The target is the phosphatase NudJ.

Target sequence: MAAWTPHVTVATVVEKDGRYLFVEEHSEGFVHTVFNQPAGHVECGESLTEAAIRETLEETGHHVEIDALLGIYTYTPPMFPDRTYYRFCFLAHVTQVEIDPQLDTGIIAAVWMTPDELKESARARSPLVLKAVEDAMKGHHYPLSLIYEHPFSPSLTSHLDA

Starting binder: MTLEELVEELIRALKSGNKKGIEAAARAIKRKLFELKGKENSALIEELFNLVSNYPYYPDSALIRFLEDIKREMKKQ

Modelled complex:
């Protein structure tokens, strides 16, 4: 098996009153817990924004609406040079918070942090976590229309487009 | 030099504000971590690599605190 495949992922940067929503989690290869934006792989049949909403709900219990594209970030972890992540990072805002959410294994908590608190922790999961916060603070954003998604979703098309 | 000695060098450079010393120690740590990859406790290897890769974002005091904590974890292993 020689086929290399890219890791297409999504993340949300969710700001409220000067604080940003993070996930505190255990991560393989780390003894200490880390902070990451809510994030994960795009699944078969999902649009990018659907994936971003789903991951944020699953990891934090927060329902969000997507406001804009923050940016597209690539990362090849130096210790794993055969893996490249292509992360679509979105600005989003909370619409509802679940009471007593069931979080995935390895997720400790949803945590609202200022950028300074994140930096003082020294526990950002990757350089992308810090870069995304920095870009959001600078006001970077792009309209969602930058992303054209041609209508095709095998599981959704038969029910929604018919 | 051992990984622990290199971490101690980085801490000293951070405490003294020696920017070139910080960069040199961070590079030396990264090289050492690649040597150790796959041989020992990989948890600290990736974590320390991540920390020294992110150092431009963190205050020196936060780096020092976390590096001291990593030194304690090294001694448990």
């Amino acid at each position: 098996m020689a086929a290399w495949t890219p890791h297409v992922t999504v993340a949300t940067v969710v700001e409220k009153d000067g604080r940003y929503l993070f996930v505190e989690e255990h991560s393989e290869g780390f003894v200490h817990t880390v902070f990451n934006q809510p994030a994960g792989h795009v699944e078969c049949g999902e649009s990018l924004t659907e994936a971003a909403i789903r991951e944020t709900l699953e990891e934090t219990g927060h329902h969000v609406e997507i406001d804009a594209l923050l940016g597209i970030y690539t990362y090849t972890p130096p210790m794993f040079p055969d893996r490249t992540y292509y992360r679509f990072c979105f600005l989003a805002h909370v619409t509802q918070v679940e009471i007593d959410p069931q979080l995935d294994t390895g997720i400790i908590a949803a945590v609202w942090m200022t950028p300074d608190e994140l930096k003082e922790s020294a526990r950002a999961r990757s350089p992308l976590v810090l870069k995304a916060v920095e870009d959001a603070m600078k006001g970077h954003h792009y309209p969602l229309s930058l992303i054209y998604e041609h209508p095709f979703s095998p599981s959704l098309t038969s029910h929604l487009d018919a | 030099m051992t990984l622990e000695e290199l971490v101690e060098e980085l801490i000293r450079a951070l405490k003294s504000g020696n920017k070139k010393g910080i960069e040199a120690a961070a590079r030396a740590i990264k090289r050492k971590l690649f040597e150790l990859k796959g041989k020992e406790n990989s948890a600290l290897i990736e974590e320390l690599f991540n920390l020294v890769s992110n150092y431009p974002y963190y205050p020196d005091s936060a780096l020092i605190r976390f590096l001291e904590d990593i030194k304690r974890e090294m001694k448990k292993q």

All structures here are models, and every effect on binding is a computed estimate that no experiment has tested.

Step 1. What does F34Q+E47L+Y57R+Y58E do to the binder? F34 rests on target P78 and M79, E47 hydrogen-bonds to the target's G29–H32 loop, and both tyrosines touch target L130, with Y58 also bonding to the target's A124 backbone.

Prediction: The variant scores far below the starting design, which remains the baseline. No reliable pose emerges, plausibly because three aromatic rings and a hydrogen-bonding carboxylate go at once.

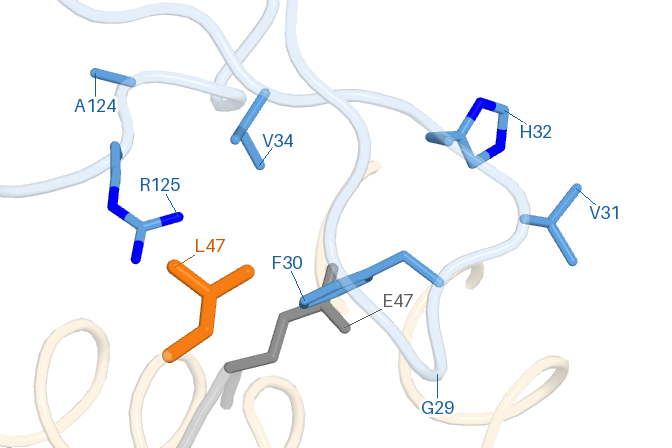
E47L near target G29–H32, with the old side chain gray, the new one orange and target residues blue. These views use one predicted model apiece and draw its polar contacts as dashes; the text follows the consensus of the predictions, so the two can differ.

Step 2. How does K37V+S42D+N50Y+N54W fare? K37 and N50 bond to the target backbone at M79 and A124, N54 touches target L130, and S42 has no regular partner.

Prediction: It is a much poorer predicted binder. Both new rings reach target P127 and Y50 bonds to target S126, but V37 only grazes M79 and Y58 loses its A124 bond. Added bulk seems a poor trade for those backbone bonds.

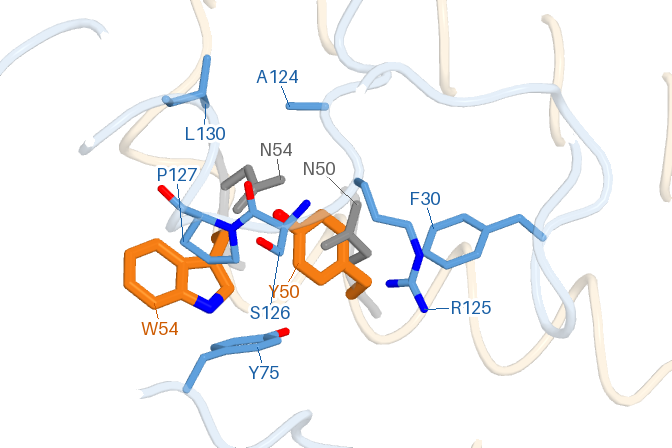
N50Y+N54W near target A124, S126 and P127.

Step 3. What about F34M+F66Q+D69A? F34 lies against target P78 and M79, F66 covers target H32, A122 and R123, and D69 bonds to target H32.

Prediction: This design scores above the baseline and replaces it. M34 keeps M79, Q66 keeps A122 and R123, and A69 scarcely reaches H32. The contacts shrink, so they do not explain the gain.

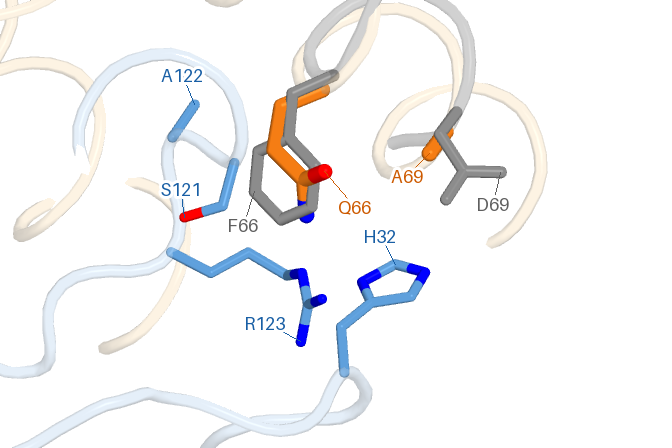
F66Q+D69A beside target H32, A122 and R123.

Step 4. Where does E47P+F49I+Y58W+R65I land? E47 bonds to target V31 and H32, F49 meets target P78 and M79, Y58 bonds to target A124, and R65 forms a salt bridge with target E120.

Prediction: Far below the baseline, without a dependable pose. Proline may distort helix 3, tryptophan lacks tyrosine's hydroxyl, and isoleucine cannot form a salt bridge.

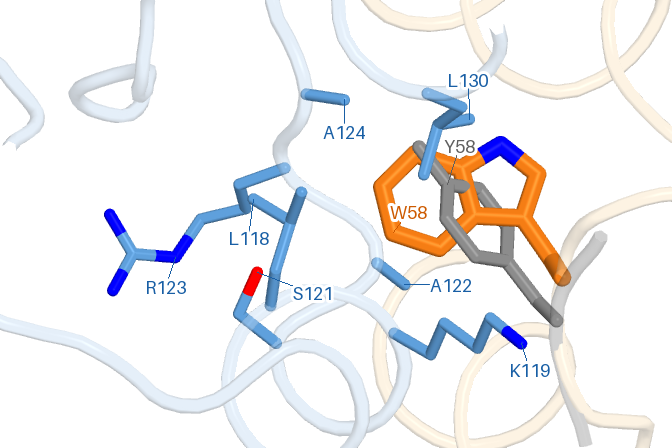
Y58W, laid onto the earlier design's pose, near target K119, A122 and L130.

Step 5. What follows from L33Y+L44F+R65E? L33 brushes target M79, L44 touches target V31, and R65 pairs with target E120.

Prediction: A much poorer predicted binder results. The rings contact M79 and V31, but E65 disengages, probably repelled by E120. Binder K37 also loses its bond to M79, and binder E46 its salt bridge to target R125.

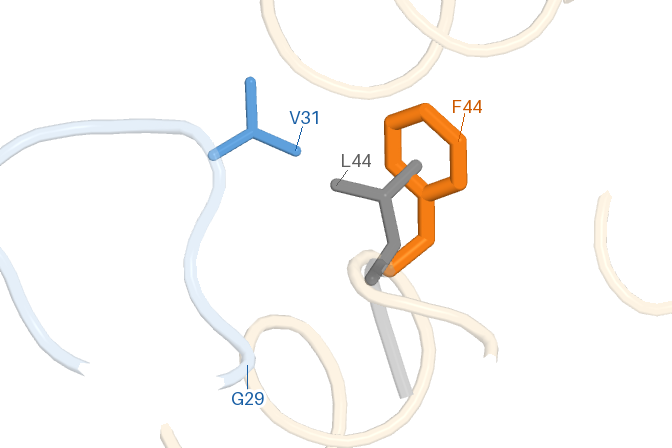
L44F beside target G29 and V31.

Step 6. And Y58L+A62N+I70A+E73R? Y58 sits among target K119, A122 and L130, A62 meets target E120, I70 grazes target H32, and E73 touches target V31.

Prediction: It scores far below the baseline, and its placement is uncertain. Leucine retains hydrophobicity but cannot make Y58's side-chain hydrogen bond, one possible cause among several.

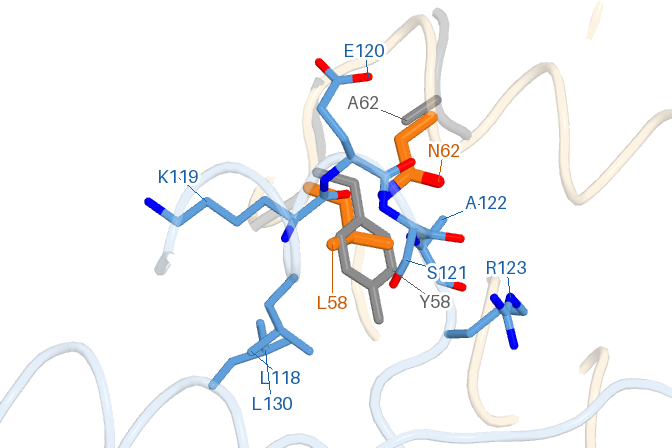
Y58L+A62N, laid onto the earlier design's pose, near target K119, E120 and L130.

Step 7. What happens with M34V+E46D+E73L? M34 touches target M79, E46 meets target F30 and F80 while pairing with R125, and E73 lies against target V31.

Prediction: The variant is a far poorer predicted binder. L73 keeps V31, but D46 shifts to target G29 and M79 without the salt bridge. V34 loses contact, perhaps being too short to reach M79.

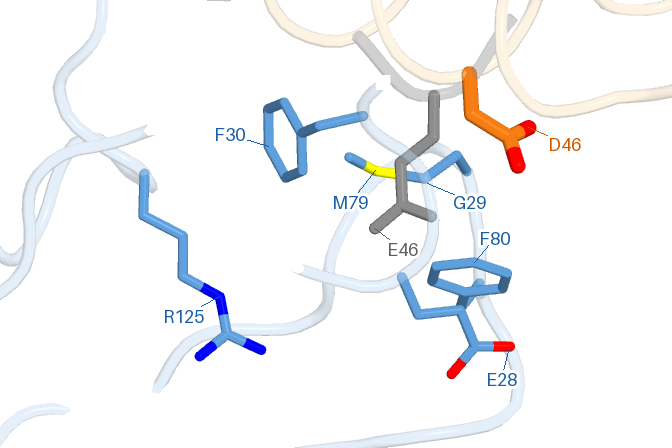
E46D among target G29, M79, F80 and R125.

Step 8. How does A43L+E47V+N54L compare? A43 skims target G29–V31, E47 bonds to the backbone of target V31 and H32 and to the histidine ring, and N54 touches target L130.

Prediction: It falls far below the baseline. L43 reaches target H26 and S27, while V47 and L54 make only glancing contacts. Valine cannot reproduce E47's hydrogen bonds, which likely help hold this loop.

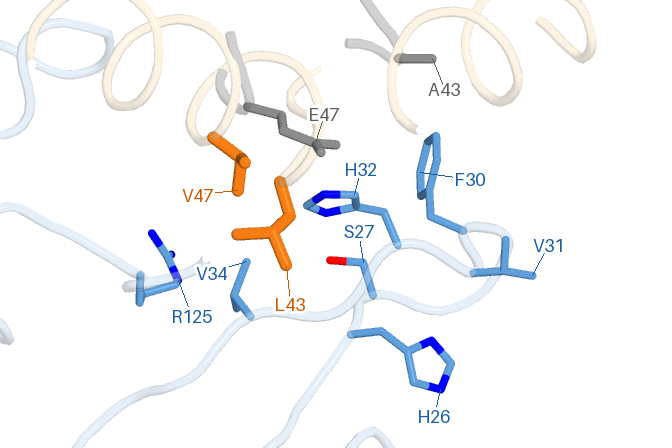
E47V+A43L near target H26, S27, V31 and H32.

Step 9. What comes of E46N+A62G+R65N? E46 and R65 form salt bridges with target R125 and E120 respectively, and A62 also touches E120.

Prediction: This is a poorer predicted binder. N46 bonds to the target's G29 backbone and G62 to E120, yet both salt bridges go, along with K37's bond to target M79. Asparagine at 65 appears too short for E120, and glycine may loosen helix 4.

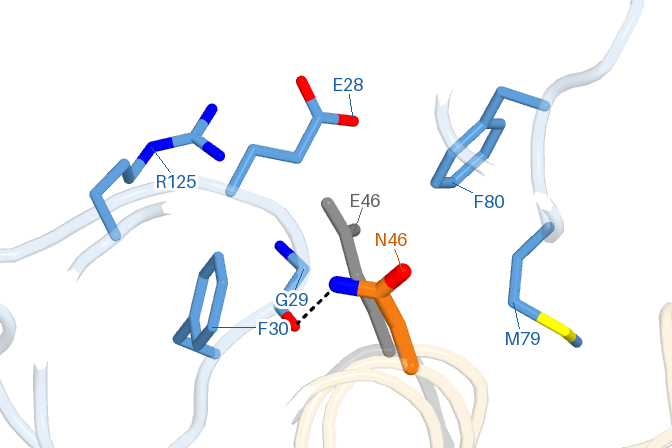
E46N near target G29, F80 and R125.

Step 10. What of L33A+E46N+N54Q+R72E? L33 brushes target M79, E46 pairs with target R125, N54 touches target L130, and R72 has no lasting target contact.

Prediction: It is a better predicted binder and becomes the baseline. N46 bonds to the target's G29 backbone, while the longer Q54 bonds to the target's A124 backbone and touches P127. A33 and E72 remain peripheral. The new bonds may help, though neither is isolated. E46N also appears in step 9, so its companions evidently matter.

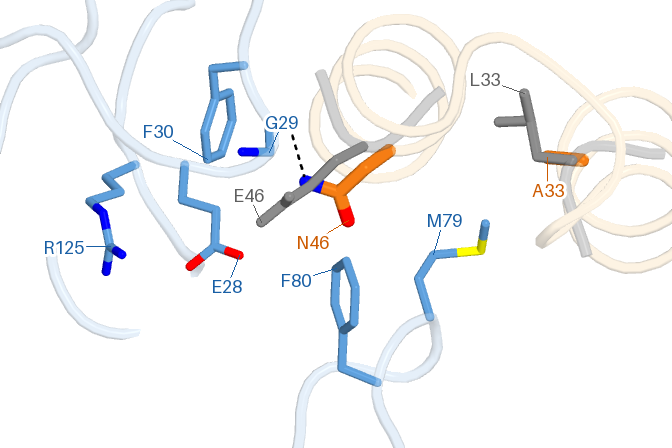
E46N+L33A near target G29, M79 and R125.

Step 11. How does A33V+L44I+Y57E+A69G turn out? A33 and A69 graze target M79 and H32, L44 touches target V31, and Y57 rests on target L130.

Prediction: It scores about level with the baseline, which stays. V33 engages M79, I44 keeps V31, and E57 keeps L130 despite approaching the like charge of target E134. These positions seem tolerant, although gains and losses could cancel.

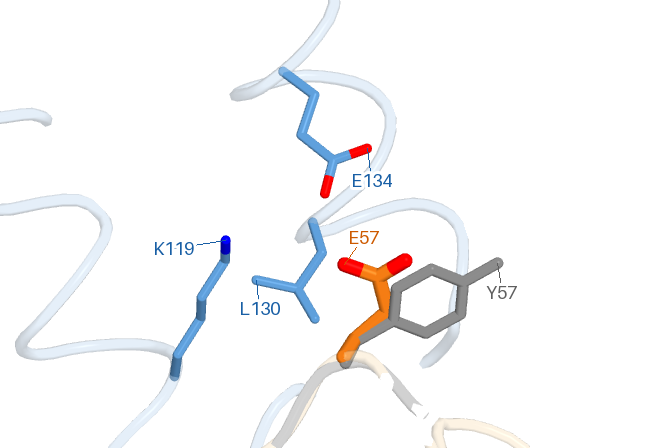
Y57E near target L130 and E134.

Step 12. What does F49M+A62N+L63F bring? F49 lies against target P78 and M79, A62 meets target E120, and L63 just reaches target A122.

Prediction: It scores far below the baseline, with no trustworthy pose. Larger residues at 62 and 63 may crowd the target, and methionine gives up F49's rigid, flat face.

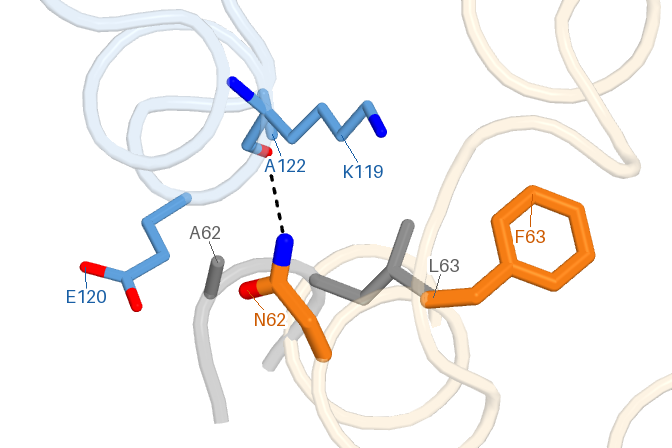
A62N+L63F beside target K119, E120 and A122.

Step 13. And N46Y+Q54M+A62H? N46 and Q54 bond to the target backbone at G29 and A124, and A62 sits against target E120.

Prediction: A far poorer predicted binder, it has no convincing placement. Both amides are gone, and histidine may be too bulky at 62.

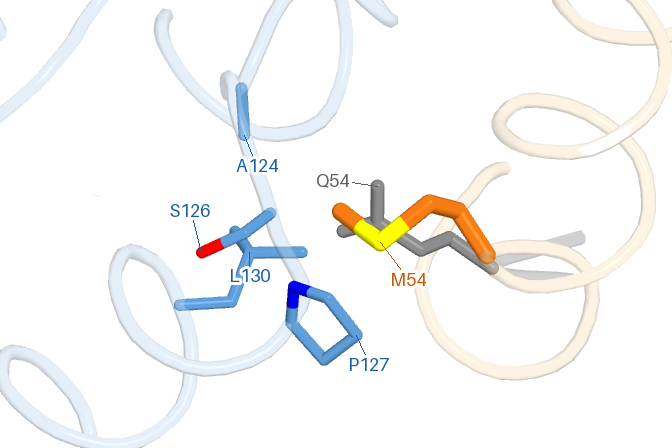
Q54M near target A124, P127 and L130.

Step 14. What if A33L+Q54N+Q66F restores three starting residues? A33 skims target M79, Q54 bonds to target A124, and Q66 touches target A122 and R123.

Prediction: The design drops far below the baseline. F66 regains target H32, but N54 touches target P127 and L130 without the A124 bond, and K37 loses its bond to M79. Glutamine's extra reach at 54 may matter, though the three reversions are inseparable here.

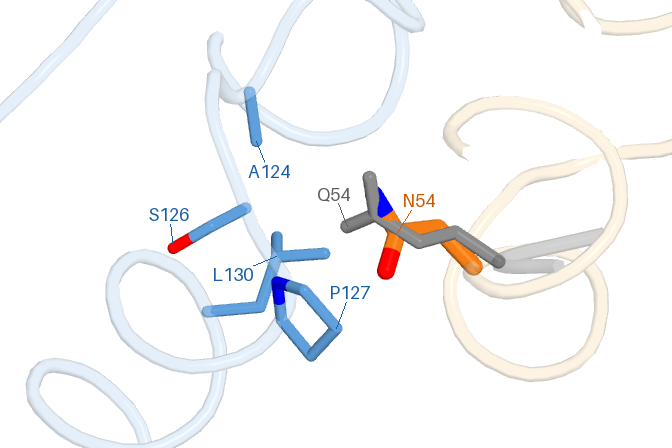
Q54N near target A124, P127 and L130.

Step 15. Where does F49Y+Y57K+Q66L stand? F49 contacts target P78 and M79, Y57 target L130, and Q66 target A122 and R123.

Prediction: It is a much poorer predicted binder, although K57 gains a salt bridge to target E134. Y49 keeps only P78, L66 trades R123 for target H32, and K37's bond to M79 disappears. One new charge pair apparently cannot offset the rearrangement.

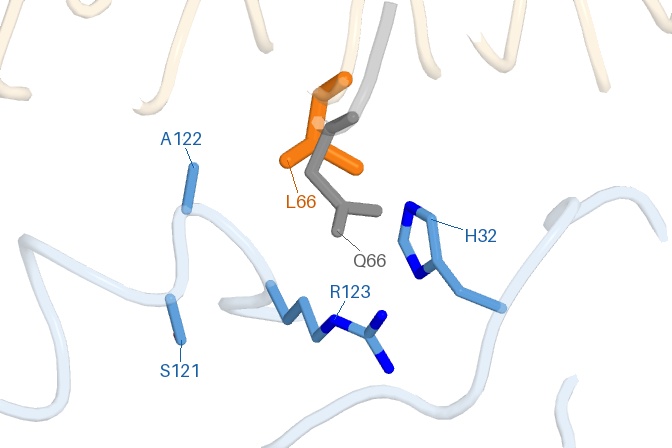
Q66L near target H32, A122 and R123.

Step 16. What is the effect of Y58K+Q66R+E73Q? Y58 bonds to target A124 and touches K119, A122 and L130, Q66 meets target A122 and R123, and E73 meets target V31.

Prediction: It scores far below the baseline and yields no credible pose. Besides removing the ring, the substitutions put positive charges where target K119 and R123 could repel them.

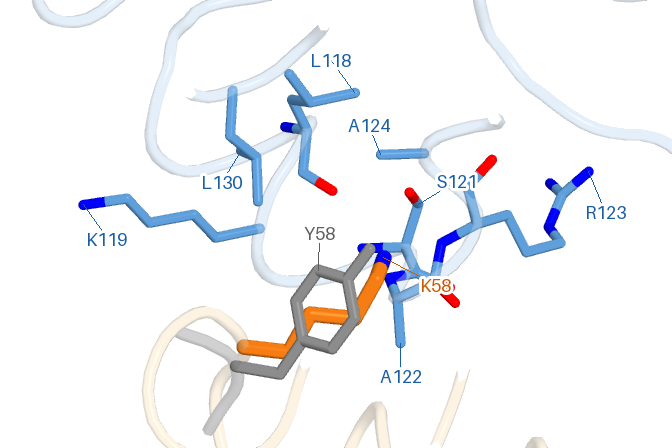
Y58K, laid onto the earlier design's pose, near target K119, R123 and L130.

Step 17. How does N46R+F49Y+A69P+E73D do? N46 bonds to target G29, F49 lies on target P78 and M79, A69 grazes target H32, and E73 touches target V31.

Prediction: The result is a far poorer predicted binder. R46 touches target G29, M79 and F80 without the hydrogen bond, Y49 keeps both partners, and D73 hardly reaches V31. Proline may also disturb helix 4.

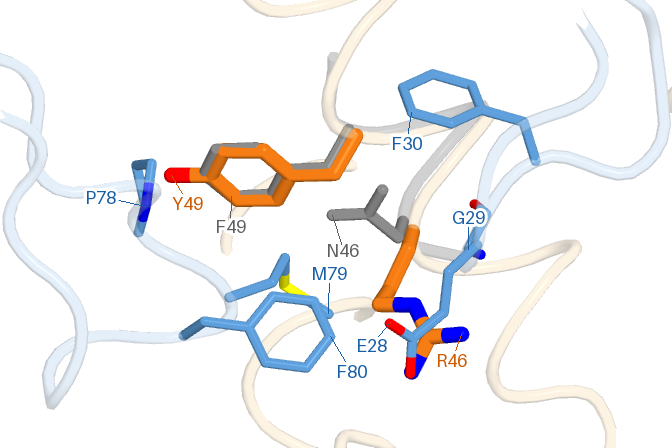
N46R+F49Y near target G29, P78, M79 and F80.

The best design is that of step 10, carrying L33A+F34M+E46N+N54Q+F66Q+D69A+R72E. It is a far better predicted binder than the start, and its interface is modelled with confidence.

Final binder: MTLEELVEELIRALKSGNKKGIEAAARAIKRKAMELKGKENSALINELFNLVSQYPYYPDSALIRQLEAIKEEMKKQ

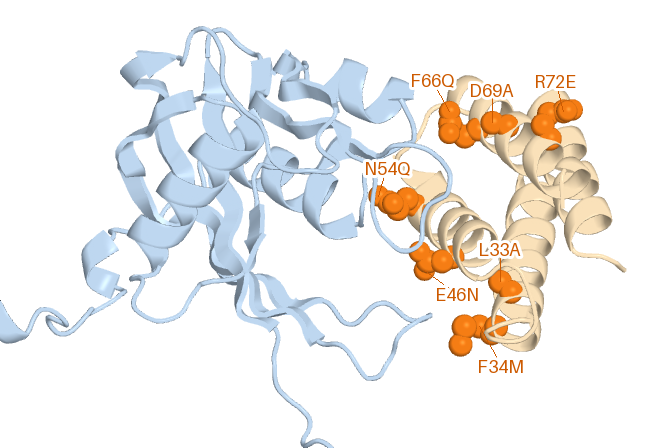
The final complex, with the target pale blue, the binder pale orange and side chains that differ from the start as orange spheres.

What does NudJ want from a binder? The predictions favor polar side chains that reach the target's loop backbones: binder N46 to G29, E47 to V31 and H32, K37 to M79, and N50, Q54 and Y58 to A124. They also favor hydrophobic M34 and F49 against target P78 and M79, a small A62 and a long, positive R65 at target E120, and a neutral, polar Q66 beside target A122 and R123. Binder positions 33, 44, 57 and 69 appear to allow some variation.

Every variant that replaces Y58 loses its reliable pose, and every one that replaces E47, F49 or R65 scores lower. The predictions also disfavor bulk at 62, proline within the helices, and trading backbone hydrogen bonds for larger hydrophobic groups. Since substitutions always come in groups, these preferences are inferences from combinations.